# Mutating an antibody Fv against a Blastopirellula BON domain-containing protein

The target was a BON domain-containing protein from Blastopirellula: MNQADYSANVERALASNPHFAGRTLRFEQEQDRIVLKGSVASFFHKQMAQEALRQAGVDQIENQLEVNWA

The starting Fv, numbered sequentially along each chain: VH: QVQLVQSGAEVKKPGASVKVSCKASGYNFTSSVINWVRQAPGQGLEWMGWIYPAIGLTNYAQKVQGRVTMTADTSTSTAYMDLRSLRSDDTAVYYCARVDLDTPLDLFDVWGQGTTVTVSS VL: DIVMTQTPLSLSVTPGQPASISCKSSQSVLYSNGDNLLYWYLQKPGQPPQLLIYKASNRFSGVPDRFSGSGSGTDFTLKISRVEAEDVGIYYCMQISETPYTFGQGTKVEIK

The predicted pose of the binder on its target:
Amino acid sequence: MNQADYSANVERALASNPHFAGRTLRFEQEQDRIVLKGSVASFFHKQMAQEALRQAGVDQIENQLEVNWA
Amino acid sequence: QVQLVQSGAEVKKPGASVKVSCKASGYNFTSSVINWVRQAPGQGLEWMGWIYPAIGLTNYAQKVQGRVTMTADTSTSTAYMDLRSLRSDDTAVYYCARVDLDTPLDLFDVWGQGTTVTVSS
Amino acid sequence: DIVMTQTPLSLSVTPGQPASISCKSSQSVLYSNGDNLLYWYLQKPGQPPQLLIYKASNRFSGVPDRFSGSGSGTDFTLKISRVEAEDVGIYYCMQISETPYTFGQGTKVEIK
């Protein structure tokens, strides 16, 4: 899977979750994994983002989302 | 008032399945995560997994992965936990518990009353 | 899995006296934003668990101020400044810093 195809899959997985629609989440491919970056409102939001990617077929995830209560 | 009301007690034989319901009221069901936690007689608490009902996203404890299915019906505000291939060590009280995503403090703030599932031959 | 170890496992207290329960995790539950993802529950006889303390030190709504939580990282303490008859039950610590979420074995508090 090339980087463009991998990136498109990640974007679709994040967009399918109503709590992540918008511009607060981003990702980078580093070596053999996806690094998830940005801010979310809670730890459960952070876990849901990671699980959404995993269930969409992303098996190497580094979750660097920051949890910031708004 | 926010409430989770669970289905009644079940008696099952080994090898059967059980489906426990958890009906939510008093809040927006799709703005929550429902956790399932069980407690064997005289034992501590064991987390089984969660479901995010808005899109059906689940996360299962590895110990029950492959035997559990968690679902939700947003039209009735009801979560379900289906446990298959029952064994005697699945005898427990099963609880549902809510995490509120609108006031996201990362806590289980409301629990159902519990559903006793007994697995015996 | 993160193992949560509570001590003592049983506690018999004269009414009005303090109680203290320790919870130790096998790895840190401190998150980078400063939150300890550590929770205290009370399960009274015949009832579901009820939340007392969230994120190590915050009392949940309606919880009397005689309950307090402290600690960080791997070592946590729940204190009851003056135990009352309604405080009888089993106390559990829980972590949610990684799945599976895990509970301590429980501490049974009784009135003697």

All structures and outcomes here were predicted by a model, and none was tested experimentally.

## Design 1

The mutations were VH leucine 101 to serine, VH aspartate 106 to tyrosine and VL tyrosine 101 to tryptophan. The leucine had touched target His19, His45 and Met48, the aspartate had hydrogen-bonded to target Ser42 and the Phe43 and Phe44 backbone, and the tyrosine had met target Phe44 and Gln47.

The predicted loss was large. The model could not place the antibody reliably, possibly because the aspartate's hydrogen bonds had anchored it.

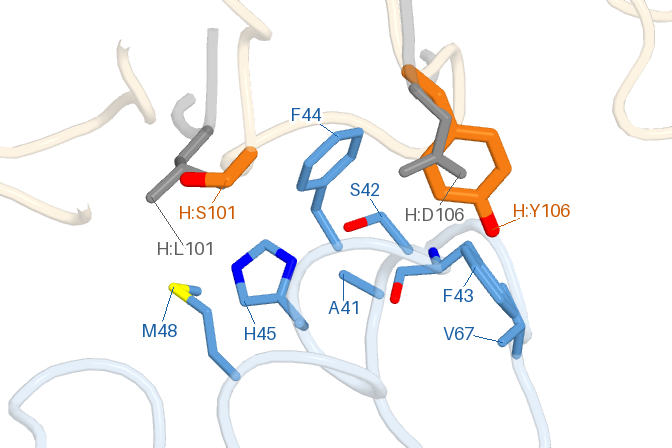
VH aspartate 106 to tyrosine and leucine 101 to serine, overlaid on the earlier pose, with old side chains gray, new ones orange and target residues including Ser42, Phe44 and Met48 blue. Each close-up shows one of several predicted models, with close polar atoms joined by dashes; the description keeps to bonds found in a majority of the models.

## Design 2

This design changed VH leucine 101 to isoleucine, VH proline 104 to glycine and VL leucine 37 to tryptophan. On the target, VH Leu101 had contacted His19, His45 and Met48, the proline Ser42, His45 and Trp69, and VL Leu37 Phe43.

It scored below the start, which was kept. The tryptophan still reached target Phe43, but both new VH residues only grazed the surface, suggesting a looser CDR-H3 fit.

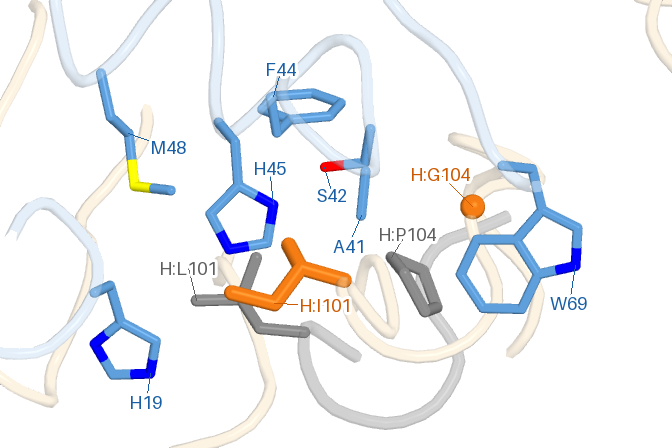
VH leucine 101 to isoleucine and proline 104 to glycine, with target His45, Met48 and Trp69.

## Design 3

Next came VH threonine 103 to valine, VL tyrosine 31 to alanine and VL tyrosine 101 to histidine. The threonine had no lasting contact. VL Tyr31 had touched target Phe43 and Val67 and hydrogen-bonded to Lys46 and the Leu65 backbone, while VL Tyr101 had met target Phe44 and Gln47.

The combination was computed to be favorable and was carried forward. The valine made no stable contact, the alanine kept only target Phe43, and the histidine retained Phe44 and a hydrogen bond to Gln47. VH Trp50 also gained a hydrogen bond to target Gln47, so smaller VL side chains may have let the antibody settle differently.

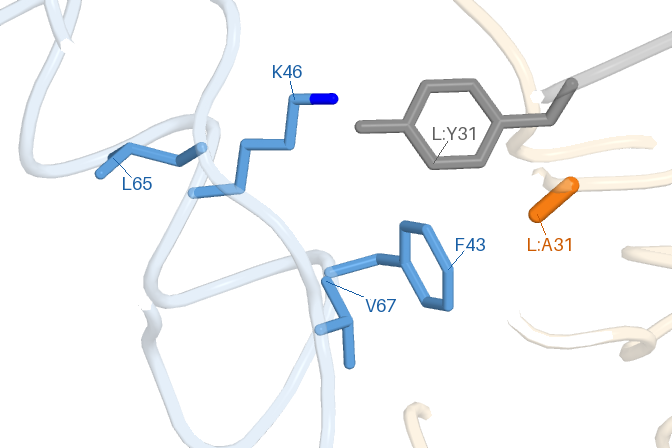
VL tyrosine 31 to alanine, with target Phe43, Lys46, Leu65 and Val67.

## Design 4

The mutations, all in VH, were asparagine 28 to threonine, valine 33 to isoleucine and leucine 107 to alanine. Only the valine had a consistent partner, target Phe44.

A predicted gain made this the best design so far. VH Ile33 reached target Met48 as well as Phe44, while the other two remained uninvolved. Its extra carbon plausibly filled a hydrophobic gap, though it was not tested alone.

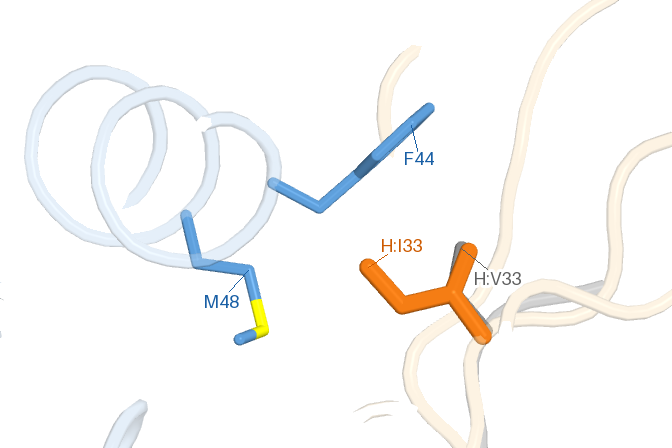
VH valine 33 to isoleucine, with target Phe44 and Met48.

## Design 5

VH received leucine 57 to methionine, aspartate 102 to leucine and aspartate 106 to proline. The leucine had lain along target Met48, Glu51, Ala52 and Gln55. VH Asp102 had brushed target Pro18, His19 and Trp69, and VH Asp106 had bonded to the target backbone.

The result scored far below design 4. The methionine traded target Gln55 for Ala13, and the new leucine met target Pro18. Proline lost the backbone hydrogen bonds, a likely cost, and VH Trp50 lost its bond to target Gln47.

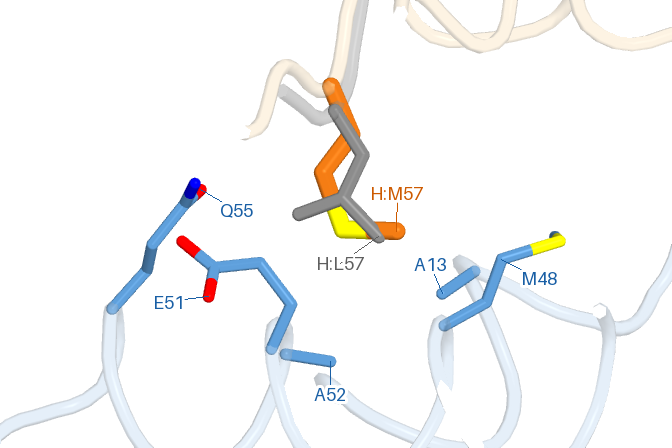
VH leucine 57 to methionine, with target Ala13, Met48, Glu51, Ala52 and Gln55.

## Design 6

A single mutation, VH leucine 57 to tyrosine, replaced the side chain resting on target Met48, Glu51, Ala52 and Gln55.

By the model, it was less likely to bind than design 4. The tyrosine kept only target Ala52 and Gln55, suggesting that a rigid ring followed this helix less closely than leucine.

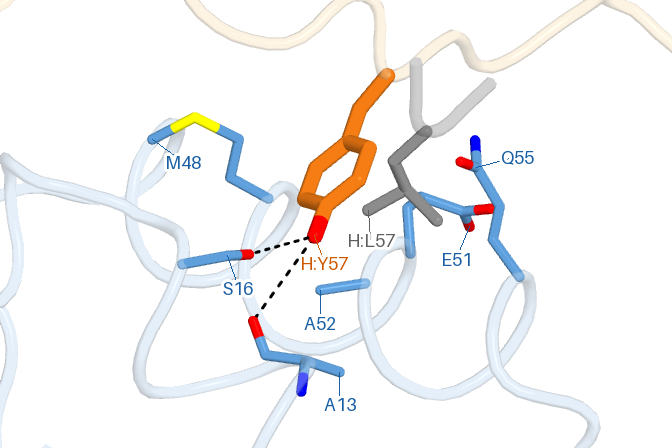
VH leucine 57 to tyrosine, with target Met48, Glu51, Ala52 and Gln55.

## Design 7

Here VH took asparagine 35 to tyrosine, tyrosine 52 to isoleucine and aspartate 102 to glutamine. VH Tyr52 had hydrogen-bonded to target Ser16 and touched Met48, while the others had only glancing contacts.

This was computed to be strongly unfavorable. VH Tyr35 pressed against target Phe44, and VH Ile52 kept target Met48 without the hydrogen bond. VH Ile33 and Trp50 both lost contacts, perhaps crowded by the new ring.

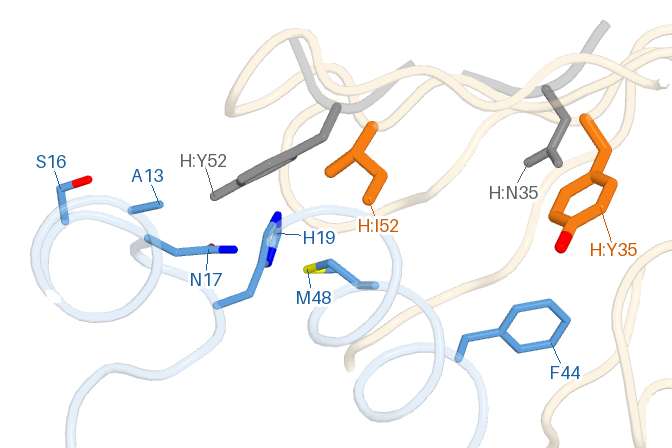
VH tyrosine 52 to isoleucine and asparagine 35 to tyrosine, with target Ser16, Phe44 and Met48.

## Design 8

The only mutation was VH leucine 105 to aspartate, at a CDR-H3 position without a regular target partner.

It scored above design 4 and became the best design so far. The aspartate had no partner either, although VH Phe108 now met target Phe44. Direct contacts did not explain the gain, but a polar residue may have suited the loop's conformation.

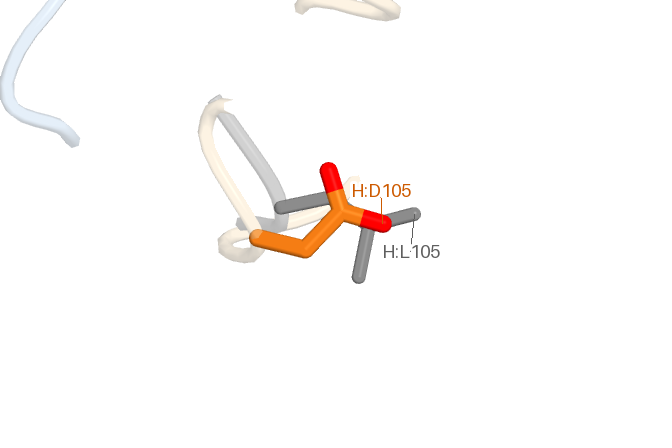
VH leucine 105 to aspartate, with no target residue near enough to draw.

## Design 9

VH isoleucine 55 to valine shortened a side chain that had rested on target Ala13.

The prediction was essentially unchanged, and design 8 was kept. Valine only skimmed target Ala13 and Ser16, so close packing here probably mattered little.

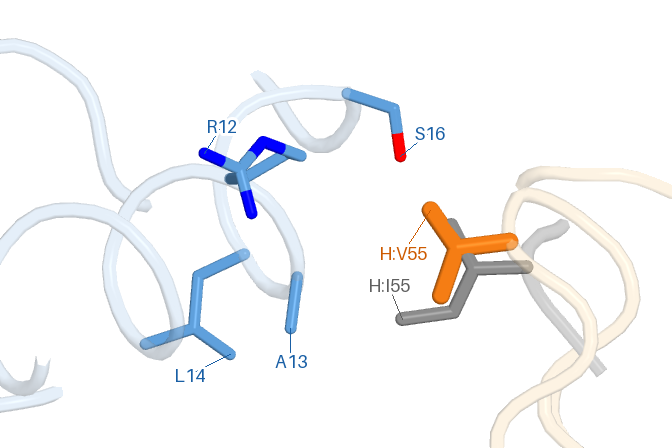
VH isoleucine 55 to valine, with target Ala13 and Ser16.

## Design 10

This design combined VH tyrosine 52 to phenylalanine, isoleucine 55 to phenylalanine and asparagine 59 to methionine. The tyrosine had touched target Met48 and by now hydrogen-bonded to Asn17. The other two had contacted target Ala13 and Glu51, respectively.

A predicted loss followed. The packing survived, and VH Phe55 added target Arg12, but the Asn17 hydrogen bond disappeared with the hydroxyl, which may have contributed.

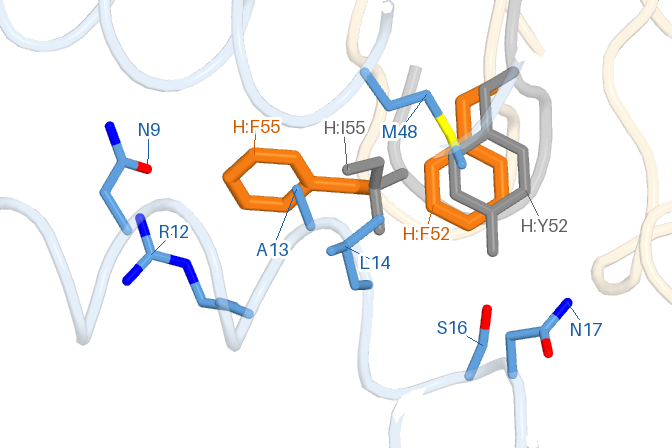
VH tyrosine 52 and isoleucine 55 each to phenylalanine, with target Arg12, Ala13, Asn17 and Met48.

## Design 11

The mutations were VH alanine 54 to valine, VL aspartate 35 to glutamate and VL asparagine 36 to threonine. The alanine had grazed target Ser16, the aspartate had touched target Phe43, and the asparagine had no lasting contact.

It scored about level with design 8 and was not adopted. Valine met target Ser16 more fully, glutamate kept Phe43 and threonine stayed uninvolved, suggesting tolerance for modest changes here.

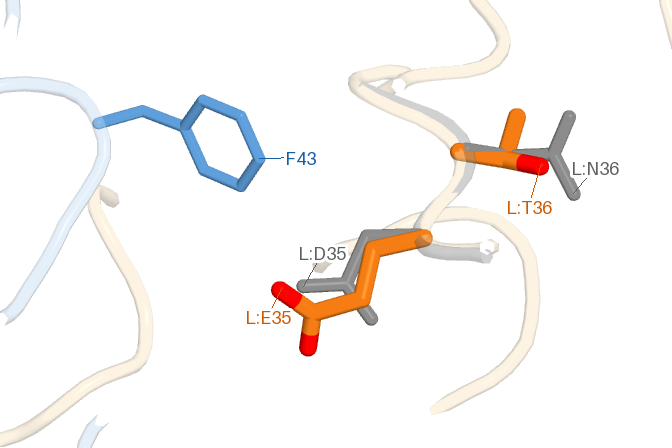
VL aspartate 35 to glutamate and asparagine 36 to threonine, with target Phe43.

## Design 12

VH isoleucine 55 to leucine came with VH proline 104 to alanine and VL isoleucine 96 to alanine. The old residues had touched target Ala13, Trp69 and Phe44, respectively.

The model made this much less likely to bind and found no dependable placement. Loosening CDR-H3 while removing cover from target Phe44 was one possible cause.

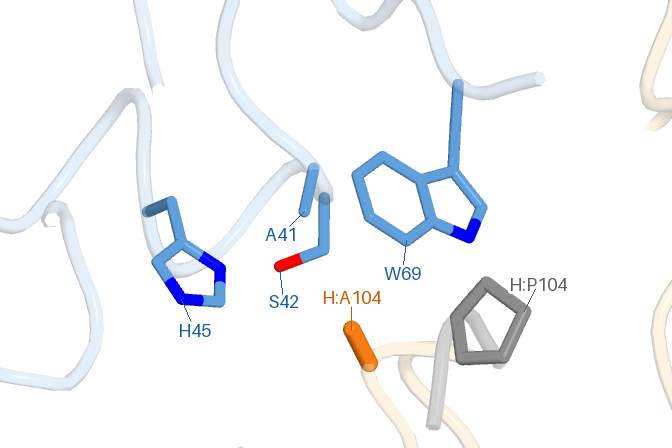
VH proline 104 to alanine, with target Ala41, Ser42, His45 and Trp69.

## Design 13

VH threonine 28 to serine accompanied two reversions, VH isoleucine 33 to valine and VL histidine 101 to tyrosine. The threonine had no regular partner, the isoleucine had spanned target Phe44 and Met48, and the histidine had met target Phe44 and Gln47.

It scored below design 8. Tyrosine kept both partners, but valine lost target Met48 and VH Phe108 lost target Phe44, consistent with that hydrophobic packing being useful.

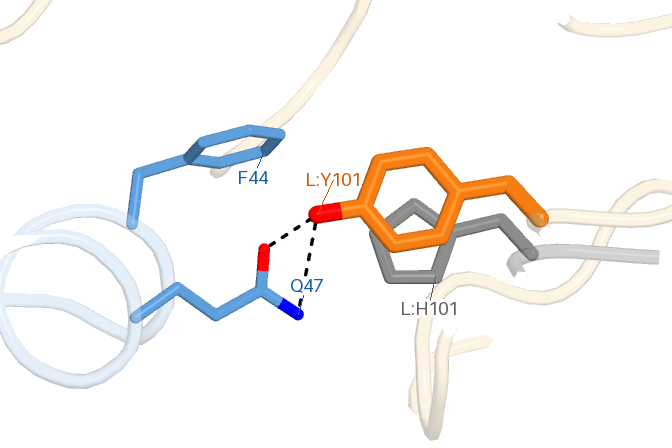
VL histidine 101 to tyrosine, with target Phe44 and Gln47.

## Design 14

The VH mutations were threonine 58 to valine, leucine 101 to arginine and aspartate 106 to alanine. On the target, the threonine had brushed Glu51 and Gln55, the leucine had covered His45 and Met48, and the aspartate had bonded to Ser42 and the adjoining backbone.

The computed loss was large, with no reliable complex. Removing those bonds and putting a charge against target Met48 could both have hurt.

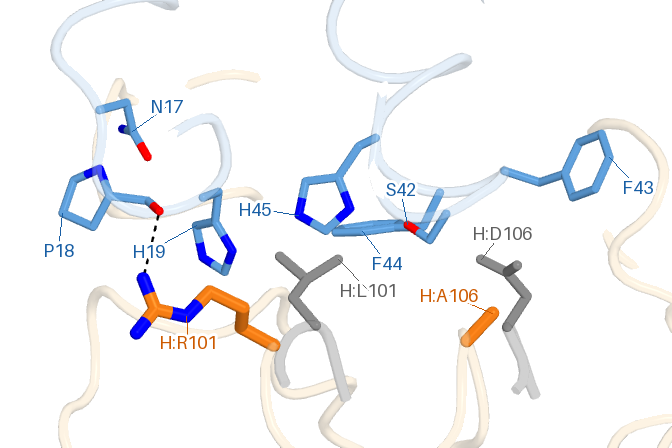
VH leucine 101 to arginine and aspartate 106 to alanine, with target Ser42, Phe43, Phe44 and His45.

## Design 15

VH asparagine 35 to leucine, isoleucine 55 to tryptophan and leucine 101 to glutamine came together. The asparagine had grazed target Phe44, the isoleucine had touched Ala13, and the leucine His45 and Met48.

The set was computed to be unfavorable. The new leucine packed against target Phe44, and tryptophan spread over Ala13, Leu14 and Asn17. Glutamine touched target His19 and hydrogen-bonded to His45 but left Met48, perhaps a poor trade.

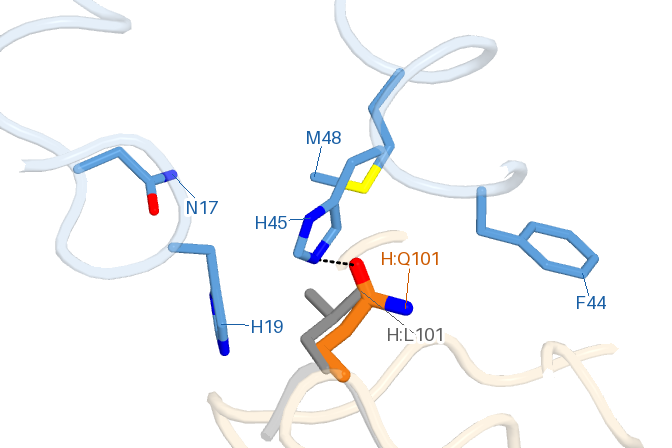
VH leucine 101 to glutamine, with target His19, His45 and Met48.

## Design 16

This design carried VH leucine 57 to phenylalanine, VL aspartate 35 to tyrosine and VL histidine 101 to glutamine. On the target, the leucine had touched Met48, Glu51, Ala52 and Gln55, the aspartate Phe43, and the histidine Phe44 and Gln47.

It scored far below the best design so far. Phenylalanine kept leucine's partners, but tyrosine moved to target Trp69 and glutamine only skimmed Phe44 and Gln47. A weakened VL contribution was a plausible reason.

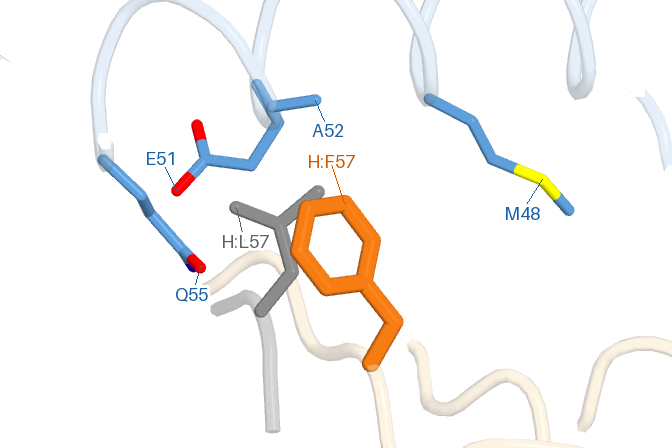
VH leucine 57 to phenylalanine, with target Met48, Glu51, Ala52 and Gln55.

## Design 17

In VH, isoleucine 55 to valine joined aspartate 102 to tryptophan and proline 104 to glutamate. The isoleucine had touched target Ala13, the aspartate had hydrogen-bonded to target His19, and the proline had rested on target Trp69.

The predicted loss was large. Valine kept target Ala13, tryptophan met Pro18, and glutamate bonded to His19 while touching Ala41 and Trp69. Since valine alone had been neutral, the CDR-H3 pair was probably responsible, perhaps by altering the loop's shape.

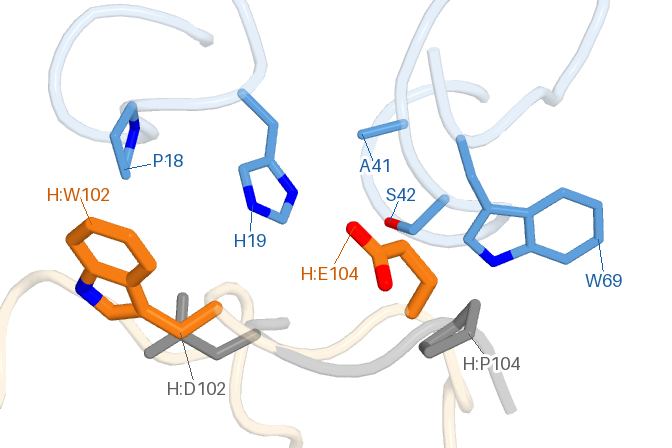
VH proline 104 to glutamate and aspartate 102 to tryptophan, with target Pro18, His19 and Trp69.

## Design 18

The mutations were VH aspartate 106 to glutamate, VL isoleucine 96 to leucine and VL threonine 99 to valine. The aspartate had bonded to target Ser42 and the adjoining backbone, the isoleucine had touched target Phe44, and the threonine had grazed target Gln47.

By the model, binding became far less likely. The VL residues kept their partners, and glutamate kept the backbone bonds but lost the one to target Ser42. VH Trp50, Leu57 and Leu101 also lost contacts, so the longer acid may have displaced the antibody.

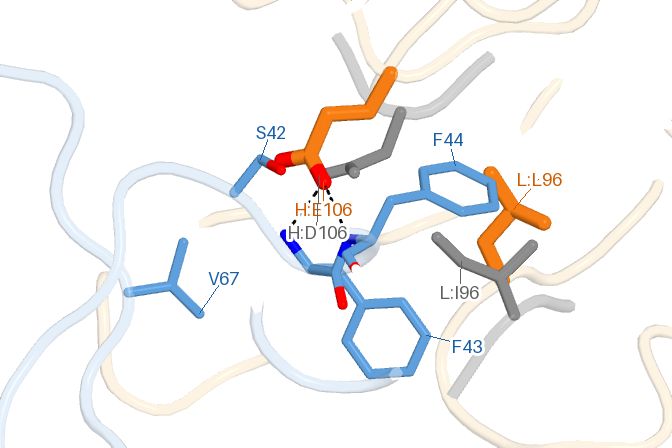
VH aspartate 106 to glutamate and VL isoleucine 96 to leucine, with target Ser42, Phe43 and Phe44.

## What this target wants

Design 8 was the overall best, computed to be far more favorable than the start. It combined the mutations of designs 3, 4 and 8, giving VH Thr28, Ile33, Val103, Asp105 and Ala107 with VL Ala31 and His101.

Its sequence: VH: QVQLVQSGAEVKKPGASVKVSCKASGYTFTSSIINWVRQAPGQGLEWMGWIYPAIGLTNYAQKVQGRVTMTADTSTSTAYMDLRSLRSDDTAVYYCARVDLDVPDDAFDVWGQGTTVTVSS VL: DIVMTQTPLSLSVTPGQPASISCKSSQSVLASNGDNLLYWYLQKPGQPPQLLIYKASNRFSGVPDRFSGSGSGTDFTLKISRVEAEDVGIYYCMQISETPHTFGQGTKVEIK

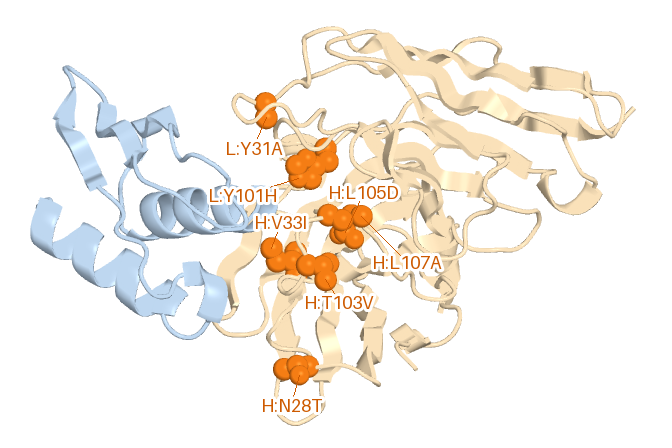
The final complex, with the target pale blue, the binder pale orange and side chains that differ from the start as orange spheres.

The predictions favored aspartate at VH 106, hydrogen-bonded to target Ser42 and the backbone where the Phe43 helix begins. Every design replacing it suffered a large predicted loss, though each carried other mutations.

They also favored close hydrophobic cover of target Phe44 and Met48 by VH Ile33, Trp50, Leu57 and Leu101 and VL Ile96, with VH Pro104 against target Trp69. Around these, the preferred design had a small residue at VL 31 and hydrogen bonds from VL His101, VH Tyr52 and VH Asp102 to target Gln47, Asn17 and His19, respectively.

Single mutations supported aspartate over leucine at VH 105, allowed valine at VH 55 and argued against tyrosine at VH 57. Less directly, the predictions favored avoiding polar residues at VH 101, extra bulk at VH 35 and replacement of VH Pro104 or Asp106.